# Shaping a nanobody against the transcriptional antiterminator Rof

An aspartate on a helix of Rof, a transcriptional antiterminator from Gammaproteobacteria, marks a site where acidic and nonpolar side chains lie side by side. The nanobody variants below were compared at this site. Nothing here was measured, and all structures and outcomes are computed predictions.

Target sequence: MLGCNDYDYIEIVCMFRYPVVLTLKSGDKVQGTAIDTVRNDNKEECVLLETANGSSHVLLDSIVQLEVSVDNPHFKKKVFVNEPQNKE

Starting nanobody: EVQLVESGGGVVQPGRSLRLSCAASGFTFKSYIIHWVRQAPGKGLEWIGNIFRIQFANYNPSLKSLVTISRDDSTNTLYLQMNSLRAEDTAIYYCARSQRADRNLNLDYWGKGTLVTVSS

Backbone model:
Amino acid sequence: MLGCNDYDYIEIVCMFRYPVVLTLKSGDKVQGTAIDTVRNDNKEECVLLETANGSSHVLLDSIVQLEVSVDNPHFKKKVFVNEPQNKE
Amino acid sequence: EVQLVESGGGVVQPGRSLRLSCAASGFTFKSYIIHWVRQAPGKGLEWIGNIFRIQFANYNPSLKSLVTISRDDSTNTLYLQMNSLRAEDTAIYYCARSQRADRNLNLDYWGKGTLVTVSS
Repeated sequence: MLGCNDYDYIEIVCMFRYPVVLTLKSGDKVQGTAIDTVRNDNKEECVLLETANGSSHVLLDSIVQLEVSVDNPHFKKKVFVNEPQNKE
Repeated sequence: EVQLVESGGGVVQPGRSLRLSCAASGFTFKSYIIHWVRQAPGKGLEWIGNIFRIQFANYNPSLKSLVTISRDDSTNTLYLQMNSLRAEDTAIYYCARSQRADRNLNLDYWGKGTLVTVSS
């Protein structure tokens, strides 16, 4: 589950249209250009990637690592902490 | 109770600089993106910029050479530094918060504003 600061990293890559590699909880990797955040039919938030095979929606909650494929002034790699639902 | 209180406004001469503050209380300041917005007399709202929780600021392109936004999460305070002020910078300046800085700009709470008058 993404913490509130983690959303800032997702929003940066979409804002600047960075090419990224996402590592998912499944172990799968998805490579593409970050375009926007959108919601799917179940109102779950996704990042929209433009990949070599067309557009892909990747659930934000499925992402464990975000790596930017180009040099940039913001960051190179962010590993997201996948903890159980926030205690409150 | 959520509060955002702007301060530092007043009358300032053209060409001078001014630093505005926004003091936050009643919520976890470091968990929010904070924005500066202004409204000149008789005009609509103009977004100045914001600052992410990870300390990256974004600016209205027309203003980016004139302003700097910063935040101090240890004092729950947002800052706006304005340089080379001109009469057209006369406005009420507001701070506002949001959870996200995406295309929808969901600014859920606003301060009451501080007036800046740039005048000889």

Residues are numbered sequentially along each chain, without an antibody scheme. Each variant was made from, and compared with, the best design so far, called the working design.

## Variant 1

In this binder, p.Phe56Ile boosted predicted binding. The CDR2 phenylalanine had rested against Rof's Phe16 and His74. Isoleucine kept His74 and exchanged Phe16 for Ile12, while the binder's Ala101 gained packing against Rof's Glu11. The smaller, branched side chain may have allowed a closer fit. This became the working design.

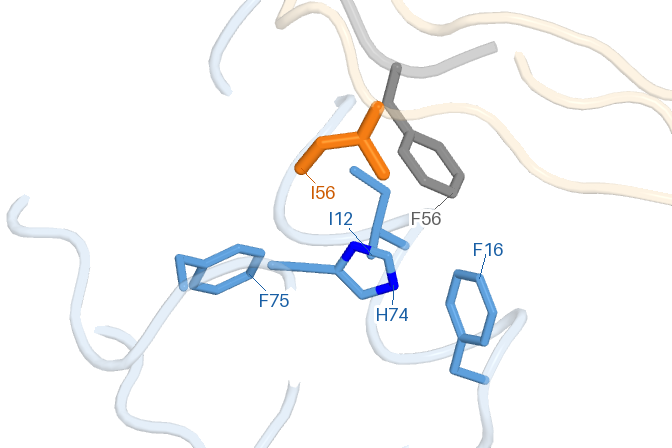
Replacement p.Phe56Ile with Rof's Ile12, Phe16 and His74, showing the old side chain in gray, the new in orange and target residues in blue. These views use one predicted model apiece and draw its polar contacts as dashes; the discussion ignores those that don't recur across predictions.

## Variant 2

With p.Arg100Tyr, the binder's predicted hold on Rof loosened sharply. In CDR3, the arginine had lain against Rof's Tyr7 and formed salt bridges with Glu11 and Glu45. The variant could not be placed reliably, probably because neutral tyrosine cannot pair with those negative charges.

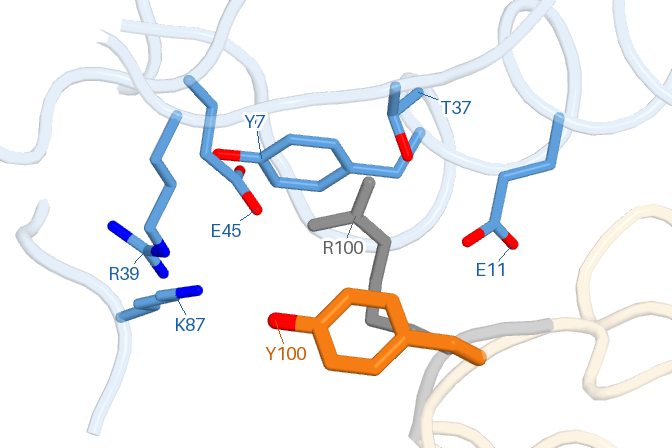
Replacement p.Arg100Tyr with Rof's Tyr7, Glu11 and Glu45.

## Variant 3

The modelled interface after p.Arg53Asn was plausibly far less stable. This CDR2 arginine had formed a salt bridge with Rof's Asp8, hydrogen-bonded to the Cys4 backbone and touched Asn5. Asparagine is shorter and uncharged, which may explain why no dependable binding mode emerged.

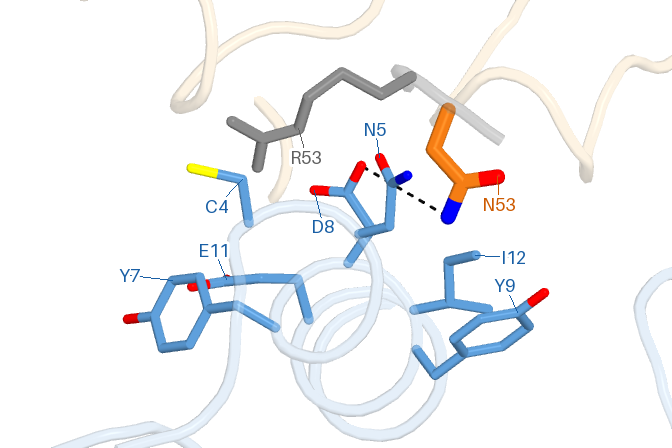
Replacement p.Arg53Asn with Rof's Cys4, Asn5 and Asp8.

## Variant 4

In this binder, p.Ile33Asn/p.Phe52Met/p.Ile54Lys greatly reduced predicted binding and left its placement uncertain. Ile33 in CDR1 had only grazed Rof, whereas Phe52 and Ile54 in CDR2 had together covered its Asp8, Tyr9, Ile12 and Met15. Lysine may suit that largely nonpolar patch poorly, though its effect was not isolated.

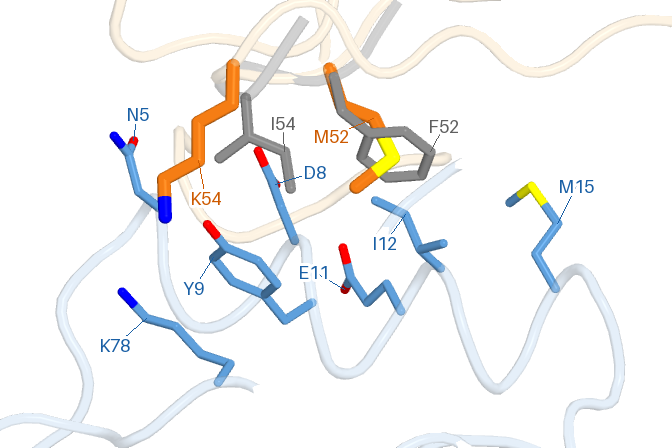
Replacements p.Phe52Met/p.Ile54Lys, laid onto the earlier pose, with Rof's Tyr9, Ile12 and Met15.

## Variant 5

With p.Arg103Leu, the predicted hold was essentially unchanged. Neither side chain at this CDR3 position touched Rof consistently, and the loss of packing between the binder's Ala101 and Rof's Glu11 had little apparent cost. The working design kept its arginine.

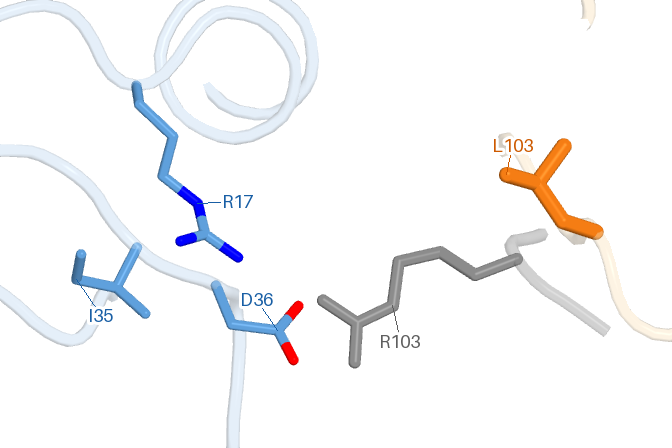
Replacement p.Arg103Leu with Rof's Arg17, Ile35 and Asp36.

## Variant 6

After p.Phe52Ile/p.Arg53Phe/p.Arg100His, the interface was predicted to be much less stable, with no trustworthy arrangement. The arginines had paired with Rof's Asp8, Glu11 and Glu45. Phenylalanine and a mostly neutral histidine presumably could not stand in for them.

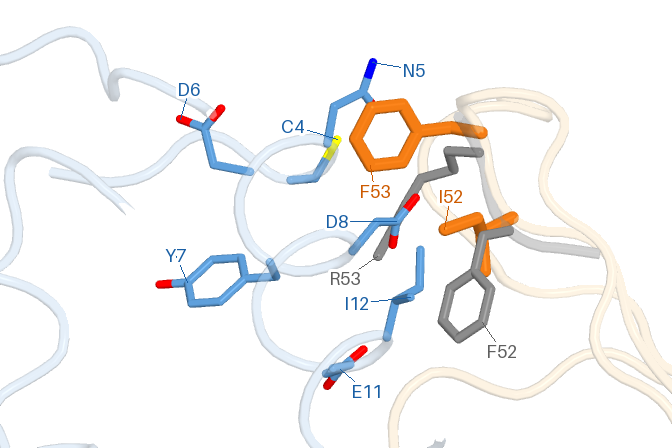
Replacements p.Phe52Ile/p.Arg53Phe, laid onto the earlier pose, with Rof's Cys4, Asp8 and Ile12.

## Variant 7

Here p.Arg53Leu/p.Ile54Tyr/p.Ala101His cut predicted binding steeply, and the binder found no clear seat. Leucine removed the charge facing Rof's Asp8. The other replacements added bulk where the binder's backbone had hydrogen-bonded to Rof's Asp8 and Glu11, possibly compounding the loss.

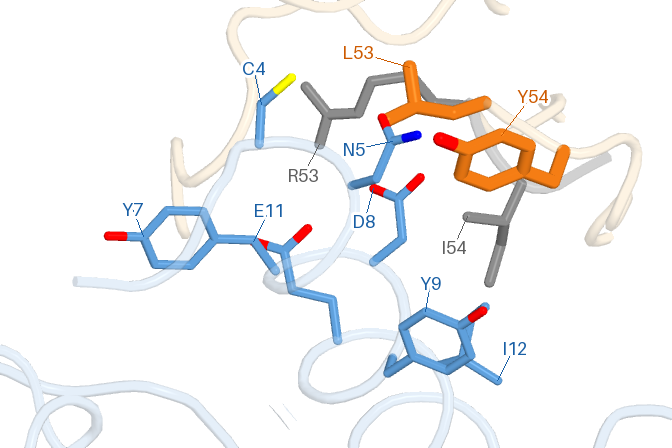
Replacements p.Arg53Leu/p.Ile54Tyr, laid onto the earlier pose, with Rof's Asp8, Tyr9 and Ile12.

## Variant 8

With p.Ile33Asn/p.Phe52Ile/p.Arg100Lys, the computed hold loosened greatly and the bound geometry became uncertain. Lysine preserved the charge that had faced Rof's Glu11 and Glu45, so that charge did not suffice in this combination. Arginine's broad hydrogen-bonding tip may have been missed, as may the ring against Rof's Ile12 and Met15.

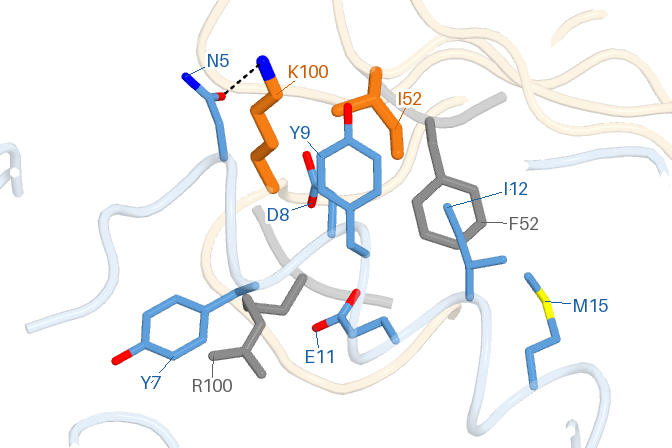
Replacements p.Phe52Ile/p.Arg100Lys with Rof's Glu11, Ile12 and Met15.

## Variant 9

The modelled interface after p.Ile33Tyr/p.Arg53Trp/p.Asn58Trp was plausibly far less stable. Large rings replaced a marginal contact, the salt-bridge partner of Rof's Asp8 and a CDR2 asparagine beside Rof's Met15. Lost charge or crowding could be responsible, but there was no reliable structure to tell them apart.

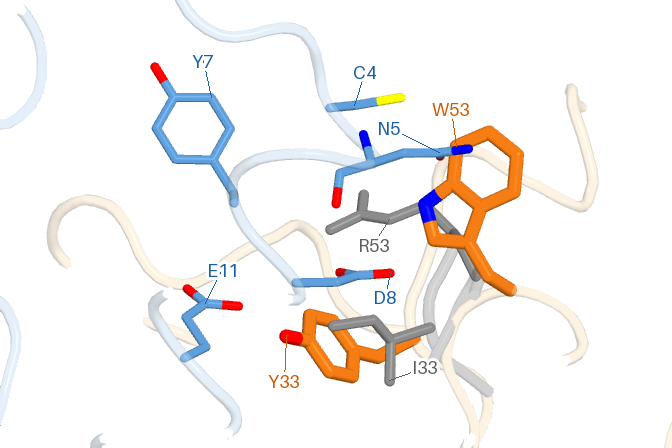
Replacements p.Ile33Tyr/p.Arg53Trp, laid onto the earlier pose, with Rof's Cys4, Asp8 and Glu11.

## Variant 10

In this binder, p.Arg53Gly/p.Ile56Val/p.Asn58Phe severely reduced expected binding, leaving no convincing complex. Glycine has no side chain to reach Rof's Cys4 or Asp8. That loss may have masked any effect of the other replacements, at positions that had met Rof's Ile12, His74 and Met15.

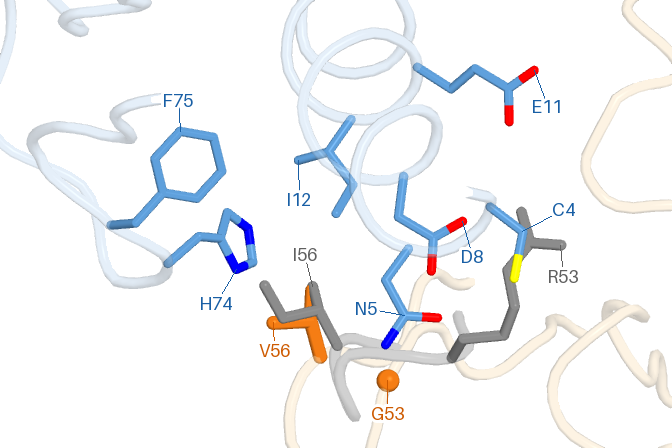
Replacements p.Arg53Gly/p.Ile56Val, laid onto the earlier pose, with Rof's Asp8, Ile12 and His74.

## Variant 11

With p.Ile54Lys/p.Asn58Asp/p.Arg100Asn, the predicted hold became much looser and the binder's position unclear. Charges arrived at positions that had touched Rof's Ile12 and Met15, while the charge paired with its Glu11 and Glu45 disappeared. Any of these changes might have contributed.

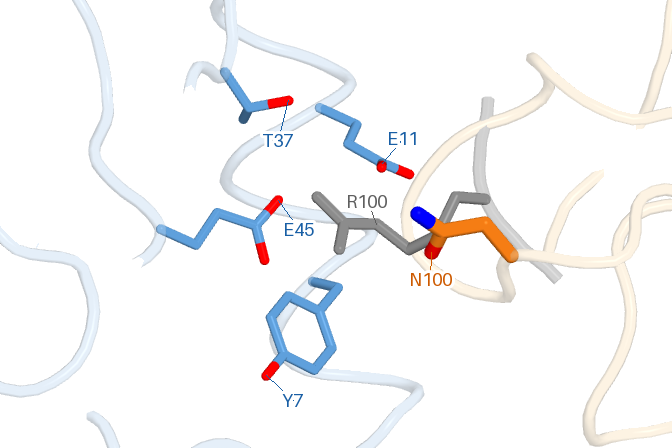
Replacement p.Arg100Asn, laid onto the earlier pose, with Rof's Tyr7, Glu11 and Glu45.

## Variant 12

After p.Phe52Arg/p.Ile54His/p.Ala57Phe, the computed interface was poorly defined and plausibly far less stable. The binder's Ala57 had made no lasting contact, so the likelier cause was putting polar side chains where Phe52 and Ile54 had covered Rof's Ile12.

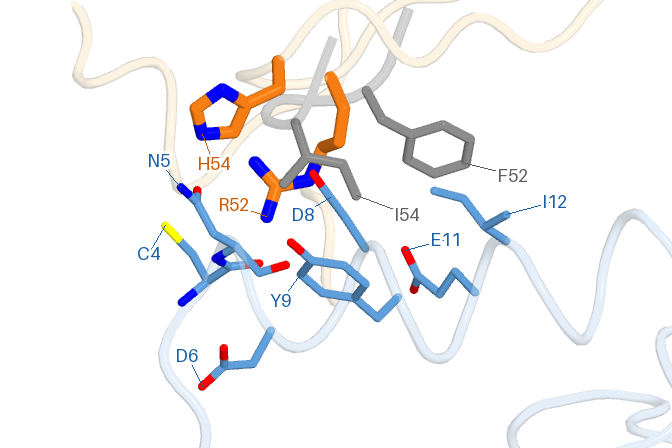
Replacements p.Phe52Arg/p.Ile54His, laid onto the earlier pose, with Rof's Asp8, Tyr9 and Ile12.

## Variant 13

The combination p.Phe52Met/p.Arg100Tyr/p.Arg103Gly strongly reduced predicted binding, with no settled orientation. Tyrosine at binder position 100 had already been costly alone, so losing the salt bridges to Rof's Glu11 and Glu45 could account for the result.

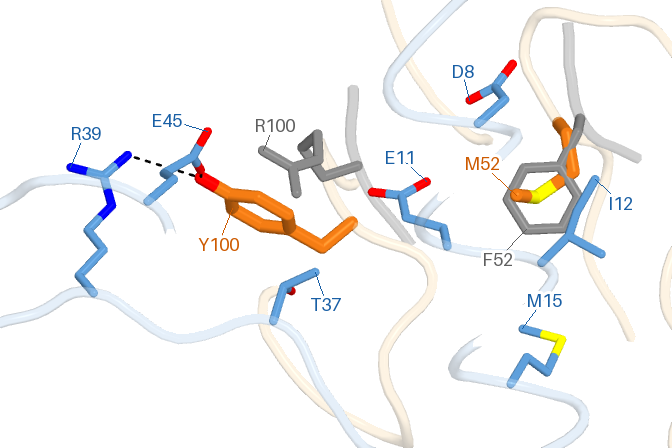
Replacements p.Phe52Met/p.Arg100Tyr with Rof's Glu11, Met15 and Glu45.

## Variant 14

With p.Asn50Val/p.Asn58Asp/p.Ala101Phe, the predicted hold tightened greatly. In CDR3, Phe101 kept the backbone hydrogen bond to Rof's Glu11 and extended to Met15. In CDR2, Val50 brushed that methionine, which Asn50 had not steadily touched, and Asp58 rested against both it and Rof's Phe16. The binder's Phe52 also gained contact with Rof's Glu11. Fuller burial of the nonpolar Met15 and Phe16 patch is a reasonable explanation, although no single replacement can take the credit. All three entered the working design.

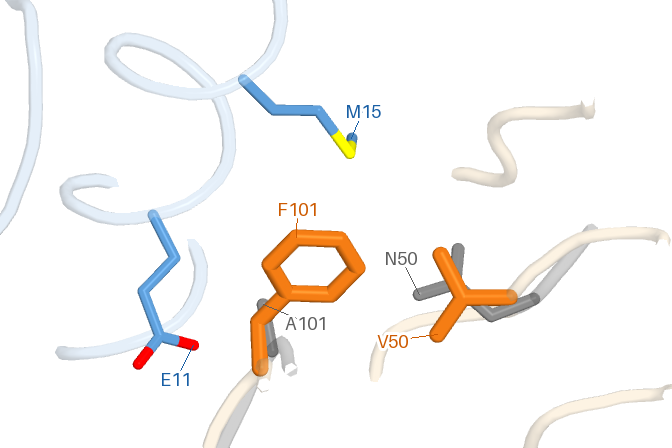
Replacements p.Asn50Val/p.Ala101Phe with Rof's Glu11 and Met15.

## Variant 15

The interface after p.Arg53Gly was predicted to be far less stable, and the binder could not be positioned with confidence. The added packing around Rof's Met15 apparently could not make up for losing the side chain that engaged its Cys4, Asn5 and Asp8.

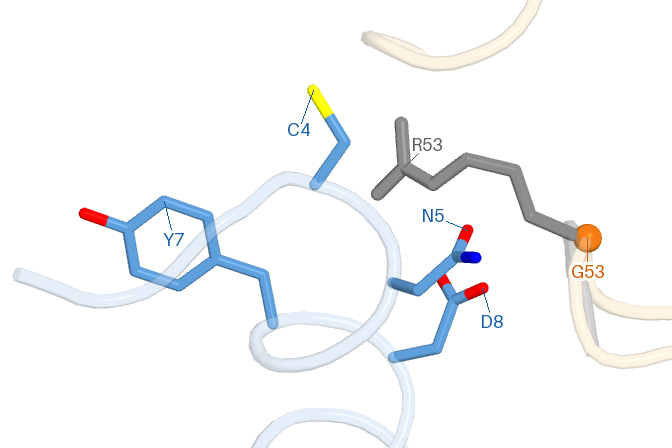
Replacement p.Arg53Gly with Rof's Cys4, Asn5 and Asp8.

## Variant 16

In this binder, p.Ile34Met/p.Asp58Val/p.Asn106Asp boosted predicted binding. Val58 touched Rof's Met15 and Phe16 just as aspartate had, but a nonpolar side chain probably suits those neighbours better than a carboxylate, which is costly to withdraw from water. Binder positions 34 in CDR1 and 106 in CDR3 made no persistent contact before or after, though indirect effects remain possible. All three were carried forward.

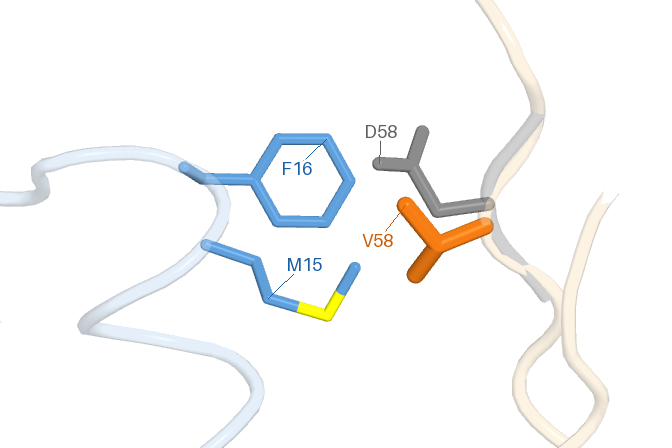
Replacement p.Asp58Val with Rof's Met15 and Phe16.

## Variant 17

With p.Ile33Asn/p.Ile54Tyr/p.Arg100Phe, the modelled hold loosened sharply and the binder shifted. Phe100 stayed against Rof's Tyr7 and Glu11 but formed no salt bridges. Tyr54 left Rof's Tyr9 and Ile12 for Cys4 and Tyr7, and the binder's Arg53 lost Rof's Cys4 and Asn5 while gaining a salt bridge to Glu11. New hydrogen bonds, including those from the binder's Asn33 to Rof's Glu11 and from the Phe100 backbone to Rof's Thr37, apparently did not repay the losses. The working design stayed as it was.

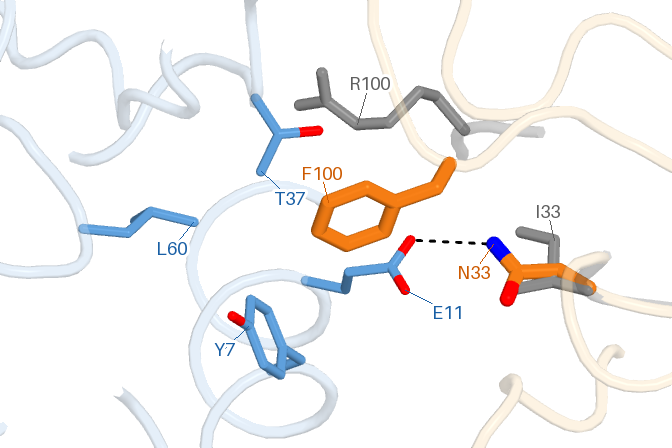
Replacements p.Ile33Asn/p.Arg100Phe, with the old binder laid onto the new pose, beside Rof's Tyr7, Glu11 and Thr37.

## The final design

Variant 16 was the best overall and was predicted to bind far better than the start. It carried p.Ile34Met/p.Asn50Val/p.Phe56Ile/p.Asn58Val/p.Ala101Phe/p.Asn106Asp, and its interface was modelled with confidence.

Final sequence: EVQLVESGGGVVQPGRSLRLSCAASGFTFKSYIMHWVRQAPGKGLEWIGVIFRIQIAVYNPSLKSLVTISRDDSTNTLYLQMNSLRAEDTAIYYCARSQRFDRNLDLDYWGKGTLVTVSS

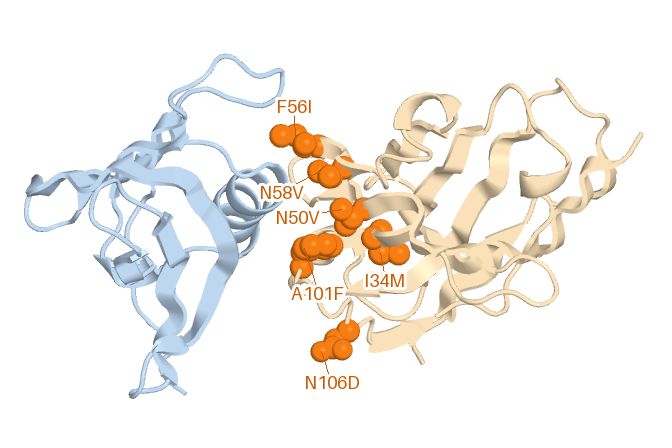
The final complex, with Rof in pale blue, the nanobody in pale orange and side chains differing from the start as orange spheres.

## What Rof wants from a binder

The predictions favored arginine at binder position 53, facing Rof's Asp8 and Cys4 backbone, and at 100, facing its Glu11 and Glu45. Every variant that replaced either fared far worse. They also favored keeping the binder's Phe52 and Ile54 over Rof's Ile12, although these were only ever replaced in combinations.

Around that core, the models preferred nonpolar side chains: isoleucine over phenylalanine at binder position 56 and, on evidence from grouped replacements, valine at 58 and phenylalanine at 101 against Rof's Met15. The binder's Arg103 formed a salt bridge with Rof's Asp36 in the final model but had seemed dispensable earlier. Overall, the predictions argued against exchanging Arg53 or Arg100 for neutral residues of any size, and against putting charged or polar side chains at positions 52 and 54.